# Designing a minibinder against a DUF1413 domain

A protein surface that mixes exposed nonpolar side chains with charged ones poses a double problem: a binder must cover the former without stranding the latter away from water. Such a site was presented to a 76-residue helical minibinder by a DUF1413 domain-containing protein from Rhodobacterales.

Target sequence: MRADREDMIRDALAALPEGEFHLPDALGAAWDTLWIGEKVGLGNDFLKAVRAGRFAGIEDTGRKDHGLHLYVKRST

Starting binder: SNLFLKMAKEFFSLLVEYLKNGGDEKIAEKAKEQQNKFSDEQKQRLQKVEKILDEWEGDDYEELEKVIDEAIKEVQ

Computed backbone of the complex, before any changes:
């Protein structure tokens, strides 16, 4: 994952309320600026990074909801 | 022949190539040029295929090509 994309994600996750989320909803308008190739690549990269423990307080629920990976943010 | 089908397969072939090459920006530029050739109606159909791709996770790009082919048939 590019460092500038990782920083964008960290900023968005910091502002995100606790609870379940999908990556597009967490990124909001920033997600809409991405072309589909970056959306697919970033989605896969984020999943791998969450599973590797790179985002404190963020967990992969192991489930999909409405066709998207479902994550959960909890307090650290 | 179905023009949308032909154009969509060309576009998504570039998307797959983009992902295979770790996000090569020259391939991304070619894909964005192809994307601009779609009419507004065709872009709406393309969005439906893109939404299906949000569900795809993995590194088996031959499987991804099959998923794309099925998705294009669903929206034509």
């Amino acid at each position: 994952m590019r460092a500038d994309r990782e920083d964008m994600i960290r900023d968005a996750l910091a502002a995100l309320p606790e609870g379940e989320f999908h990556l597009p909803d967490a990124l909001g308008a920033a997600w809409d600026t991405l072309w589909i190739g970056e959306k697919v690549g970033l989605g896969n990269d984020f999943l791998k990074a969450v599973r590797a423990g790179r985002f404190a307080g963020i967990e992969d629920t192991g489930r999909k909801d409405h066709g998207l990976h479902l994550y959960v943010k909890r307090s650290t | 022949s179905n023009l949308f089908l032909k154009m969509a397969k060309e576009f998504f072939s570039l998307l797959v190539e983009y992902l295979k090459n770790g996000g090569d920006e020259k391939i991304a530029e070619k894909a964005k040029e192809q994307q601009n050739k779609f009419s507004d109606e065709q872009k709406q159909r393309l969005q439906k295929v893109e939404k299906i791709l949000d569900e795809w996770e993995g590194d088996d790009y031959e499987e991804l090509e099959k998923v794309i082919d099925e998705a294009i048939k669903e929206v034509q």

All structures and outcomes here were computed rather than measured, and real binding may differ.

Initially, binder helices 1 and 2 gathered around target Trp35, while helix 3 and the following loop reached toward target Lys64 and His69. Each variant was made from, and compared with, the best design so far, called the template. Residues belong to the binder unless marked as the target's.

## Glycine 23 to arginine

With arginine at this loop position, the modelled interaction became much stronger. Glycine had made no steady contact, whereas Arg23 lay against target Gly41 and formed a salt bridge with target Asp45, probably adding an anchor. Helix 3 also gained contacts, although Leu19 left target Val40. This variant became the template.

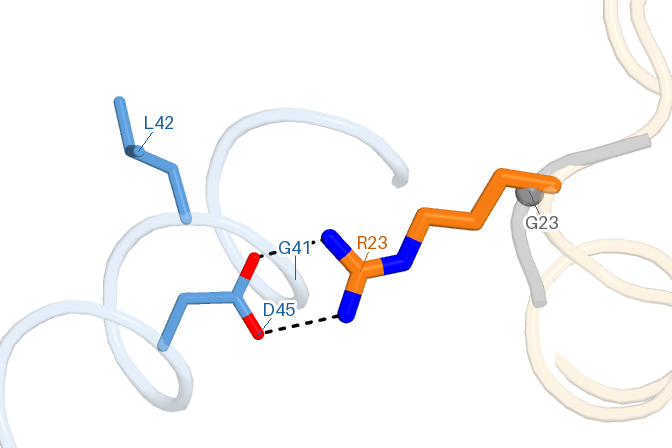
Glycine 23 to arginine near target Gly41, Leu42 and Asp45, with the old residue gray, the new one orange and the target blue. In every panel, a dashed line is a polar contact in that particular model; the text follows the consensus of the predictions, so the two can differ.

## Arginine 23 to lysine, alanine 31 to leucine

This pair was predicted to be harmful and was dropped. The binder adopted a different pose: Lys23 hydrogen-bonded to the backbone of target Gly67 instead of pairing with target Asp45, and residue 31 moved from target Trp35 to Val40. Keeping the positive charge had not sufficed, though either change could have been responsible.

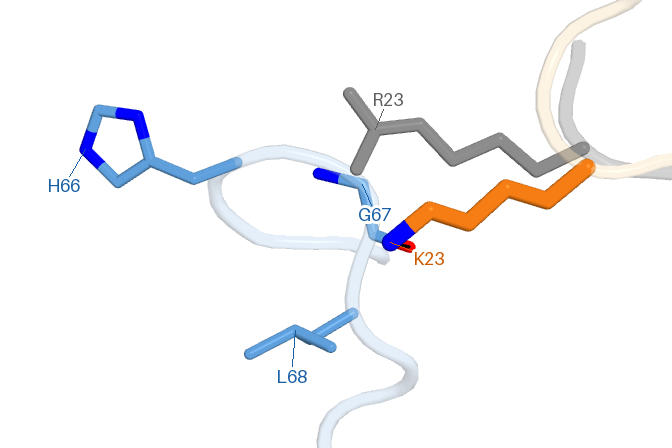
Arginine 23 to lysine near target His66, Gly67 and Leu68, with the old binder laid onto the new pose.

## Phenylalanine 11 to tyrosine, leucine 53 to phenylalanine

These changes were computed to be unfavorable, so the template stood. Phe53 added target Ile36 to its contact with Val40, but Tyr11 only grazed Ile36, where phenylalanine had covered both it and target Trp35. The added hydroxyl may have fitted this nonpolar patch poorly, or the bulk at 53 may have disturbed it.

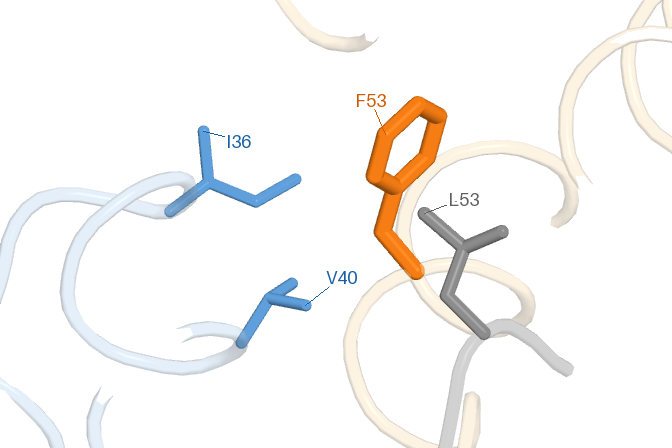
Leucine 53 to phenylalanine beside target Ile36 and Val40.

## Alanine 28 to glycine, glutamine 47 to glutamate

The modelled interaction became much weaker, and the variant was discarded. Without its methyl group, residue 28 scarcely reached target Trp35, and Phe11 lost target Trp35 and Ile36. Residue 47 made no steady contact in either form, but an indirect effect could not be excluded.

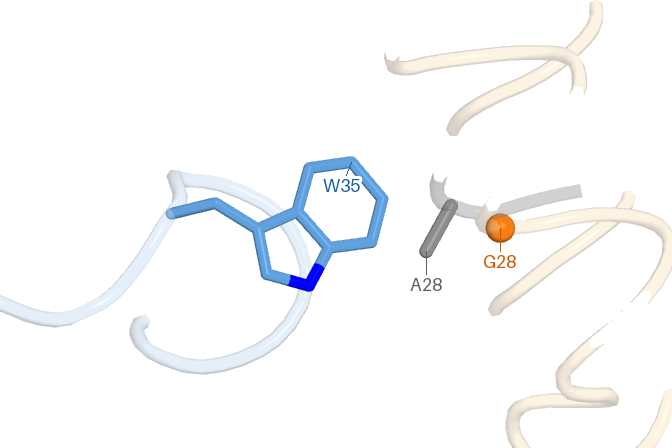
Alanine 28 to glycine beside target Trp35.

## Arginine 23 to glycine, glutamate 55 to glutamine

This combination was predicted to be very harmful and was rejected. Gln55 gained a backbone hydrogen bond to target Lys64 and contact with target Gly67. However, the salt bridge to target Asp45 vanished, along with the helix 3 contacts that had arrived with Arg23, making the reversal the likelier cause.

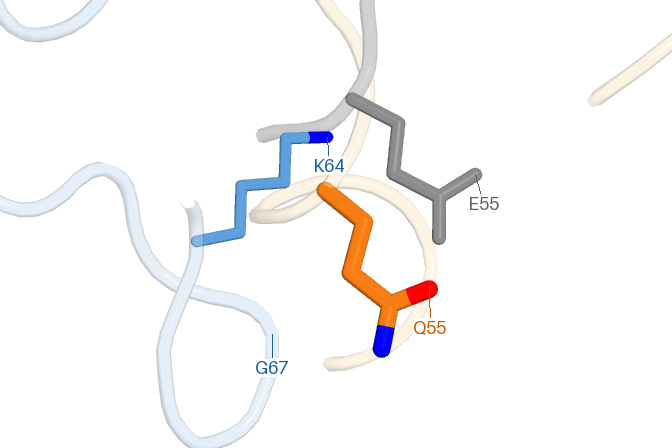
Glutamate 55 to glutamine near target Lys64 and Gly67.

## Leucine 64 to glutamine

Glutamine here weakened the modelled interaction and was not kept. Leu64, in helix 4, had no steady target contact, and Gln64 merely brushed target Val40. Leu15 and Asp54 each lost a contact, suggesting that the leucine had supported the interface from behind.

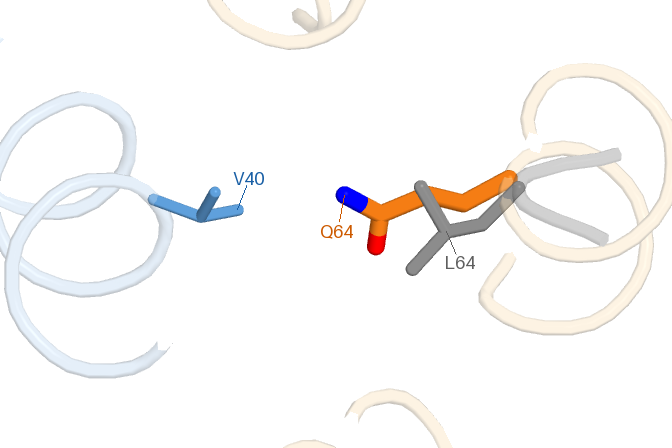
Leucine 64 to glutamine near target Val40.

## Alanine 71 to glutamate

This change was computed to be unfavorable, leaving the template in place. Neither residue contacted the target steadily, yet Phe11 came away from target Trp35 and Ile36 while other contacts formed elsewhere. The contacts did not reveal how the effect spread.

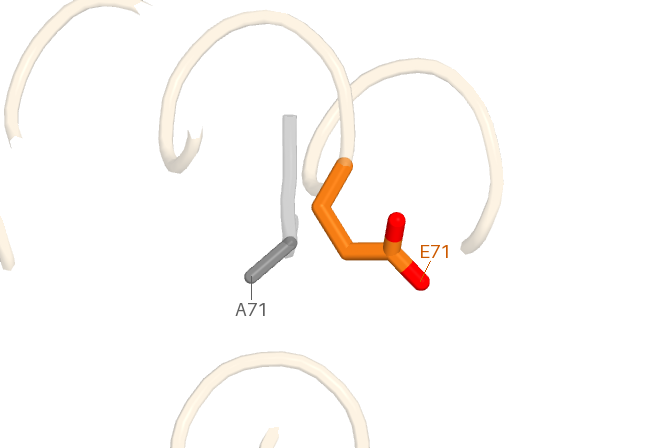
Alanine 71 to glutamate, with no target residue close enough to draw.

## Glutamate 17 to glutamine

Removing this charge was predicted to be harmless but offered no clear gain, so the template was retained. Neither side chain engaged the target, consistent with the neutral result.

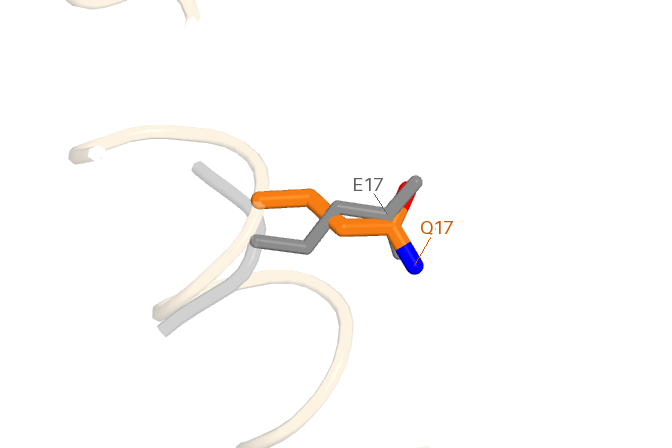
Glutamate 17 to glutamine, with no target residue within drawing range.

## Leucine 15 to phenylalanine, alanine 28 to glycine

Together these changes strengthened the modelled interaction, and both were carried forward. Phe15 kept leucine's contacts with target Trp35, Ile36 and Gly37 and extended to Val40, while Gly28 again hardly met Trp35. Arg23 gained a hydrogen bond to the backbone of target Gly41, although helix 3 shed some contacts. The broader ring plausibly covered the patch better, but it was never tested alone.

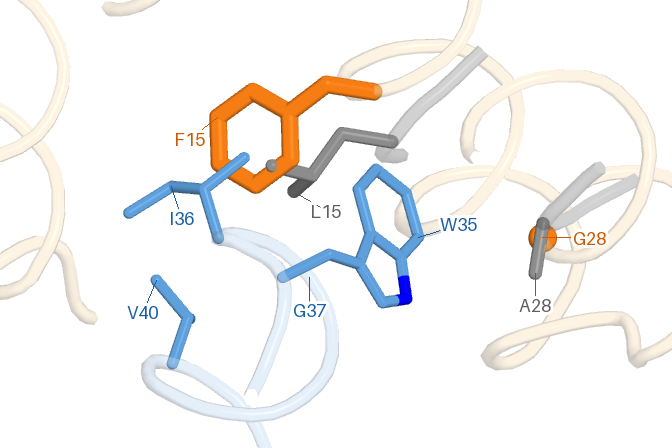
Leucine 15 to phenylalanine and alanine 28 to glycine near target Trp35, Ile36, Gly37 and Val40.

## Glutamate 50 to glutamine

The amide was predicted to be harmful and was set aside. Both side chains rested on target Ile36, so contacts did not explain the loss. The negative charge may have complemented nearby target Lys39.

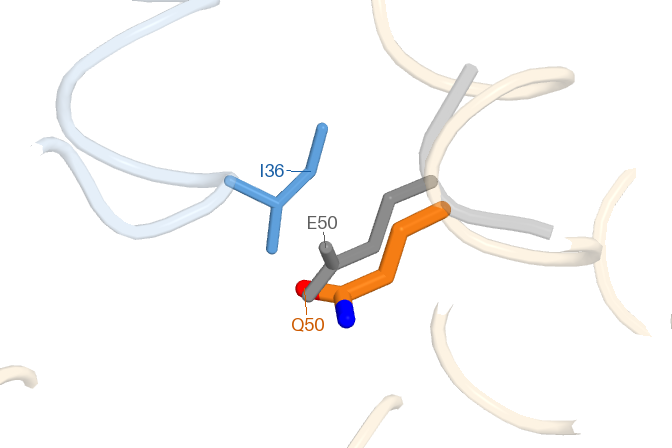
Glutamate 50 to glutamine beside target Ile36.

## Arginine 23 to leucine, glutamate 57 to aspartate

This pair was computed to be highly unfavorable and was abandoned. No reliable pose emerged. In the template, Arg23 had paired with target Asp45, while Glu57 had formed a salt bridge with target Lys64 and a hydrogen bond with target His69. Leucine lacks the charge and aspartate has less reach, so both anchors may have been compromised.

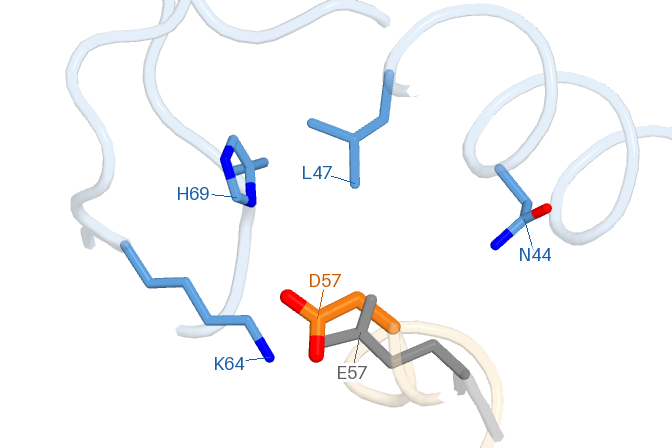
Glutamate 57 to aspartate near target Asn44, Leu47, Lys64 and His69.

## Glutamate 57 to glutamine

This single change greatly weakened the modelled interaction, so Glu57 stayed. Gln57 still lay against target His69 but lost both the hydrogen bond to it and the salt bridge to target Lys64. Because the two side chains are nearly the same size, the result pointed to the carboxylate itself.

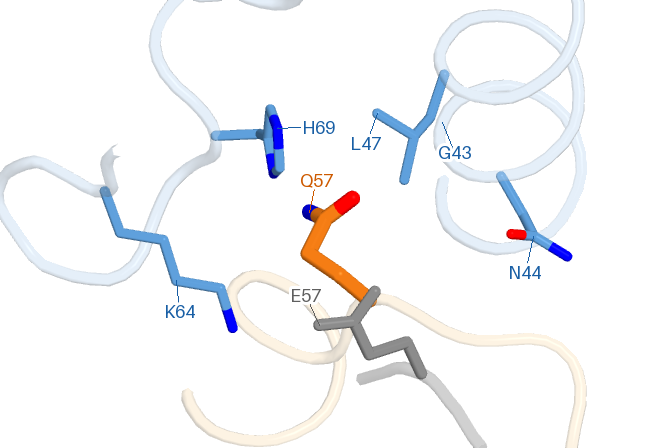
Glutamate 57 to glutamine near target Gly43, Asn44, Leu47, Lys64 and His69.

## Aspartate 54 to leucine

Leucine was predicted to be helpful and entered the template. Asp54 had only skimmed target Ile36, Lys39, Val40 and Leu68, whereas Leu54 settled against target Trp31, Ile36 and Lys39. These surroundings, including the lysine's hydrocarbon stem, probably suited a nonpolar group better than a carboxylate, which is costly to remove from water.

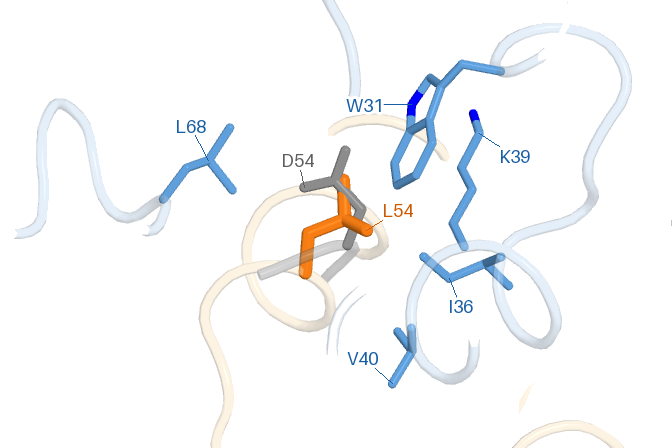
Aspartate 54 to leucine among target Trp31, Ile36, Lys39, Val40 and Leu68.

## Tryptophan 56 to valine, alanine 71 to glutamate

The two changes were computed to be favorable, giving a new template. Neither position contacted the target steadily, but Glu55 gained a backbone hydrogen bond to target Lys64, and Asp59 formed a salt bridge with target Lys48. Valine may have let the loop resettle. Glu71 alone had been unfavorable, but on an earlier template, so credit could not be assigned.

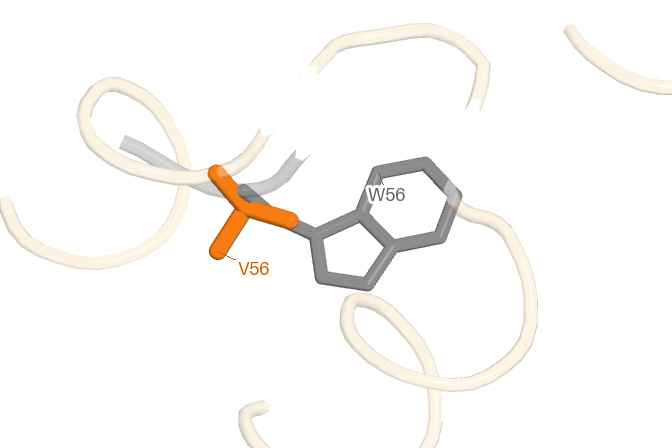
Tryptophan 56 to valine, with no target residue near enough to show.

## Phenylalanine 15 to tyrosine, lysine 32 to methionine

The modelled interaction was far weaker in this variant, which was discarded. The pose shifted and both positions left target Trp35: Tyr15 retained only target Ile36 and Val40, while Met32 moved to target Gly41. Arg23 lost its hold on that glycine. Either change could have disrupted the fit around the tryptophan.

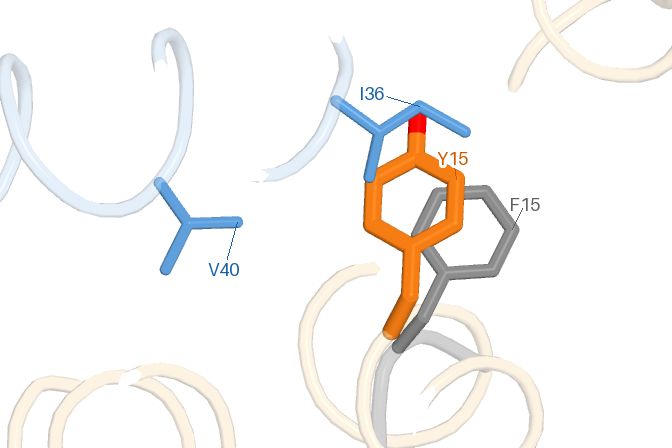
Phenylalanine 15 to tyrosine near target Ile36 and Val40, with the old binder laid onto the new pose.

## Leucines 53 and 54 to isoleucine

The isomer swaps were predicted to be very harmful, and both leucines remained. Ile53 made firmer contact with target Ile36, but Ile54 traded target Trp31 and Lys39 for Leu68. The links from Glu55 to target Lys64 and Asp59 to target Lys48 also disappeared. Branching next to the backbone may have suited this helix and surface poorly.

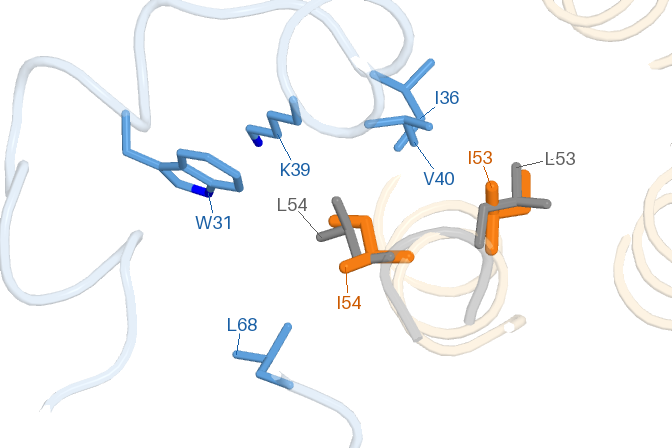
Leucines 53 and 54 to isoleucine among target Trp31, Ile36, Lys39, Val40 and Leu68.

## Leucines 19 and 54 to glutamine

These polar replacements were computed to be unfavorable and were not adopted. Gln19 exchanged packing on target Val40 for a hydrogen bond to the backbone of target Gly37. Gln54 kept target Ile36 and Lys39 but lost Trp31. The new bond apparently did not repay the lost nonpolar contact.

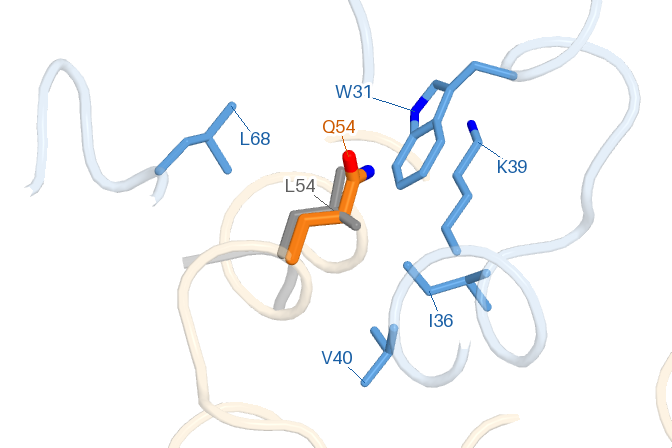
Leucine 54 to glutamine among target Trp31, Ile36, Lys39, Val40 and Leu68.

## Glutamate 50 to lysine, glutamate 57 to tyrosine

This pair was predicted to be severely harmful and was rejected. The binder had no dependable pose. Tyrosine could not reproduce the salt bridge to target Lys64, and Lys50 reversed the charge beside target Ile36. Removing either carboxylate alone had already been unfavorable, so both changes probably contributed.

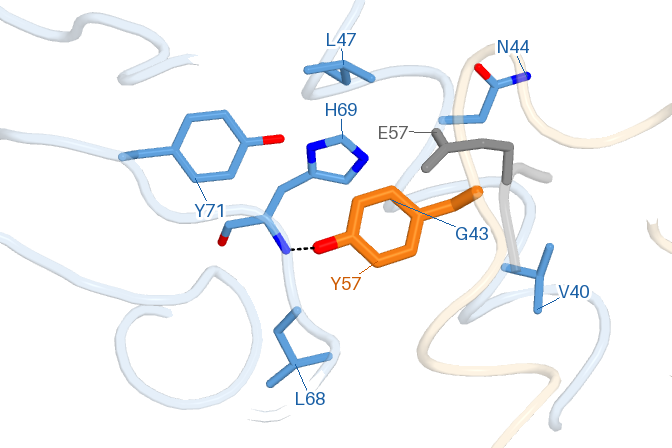
Glutamate 57 to tyrosine near target Val40, Gly43, Asn44, Leu47, Leu68, His69 and Tyr71.

## What this target asks of a binder

The best design carried Phe15, Arg23, Gly28, Leu54, Val56 and Glu71. Its interface was modelled with confidence, and its predicted interaction was much stronger than that of the starting binder.

Final binder: SNLFLKMAKEFFSLFVEYLKNGRDEKIGEKAKEQQNKFSDEQKQRLQKVEKILLEVEGDDYEELEKVIDEEIKEVQ

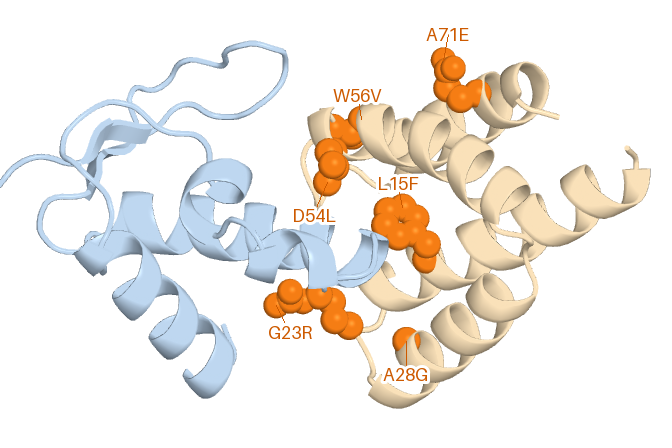
The final complex, with the target pale blue, the binder pale orange and the changed side chains as orange spheres.

The predictions favored a nonpolar center held between charged anchors. The rings of Phe11, Phe15 and Tyr18, aided by Ala31 and Lys32, surrounded target Trp35. Phe15 and Leu19 covered target Val40, and Leu54 fitted against target Trp31, Ile36 and Lys39. At the edges, single changes supported arginine at 23 for target Asp45, glutamate at 57 for target Lys64 and His69, and glutamate at 50. Asp59 added a salt bridge to target Lys48.

The predictions disfavored neutralizing either glutamate, removing Arg23, or placing aspartate at 54 or glutamine at 64. Tyrosine at 11 or 15, glutamine at 19 or 54, and isoleucine at 53 and 54 also appeared worth avoiding, though each was seen only alongside another change.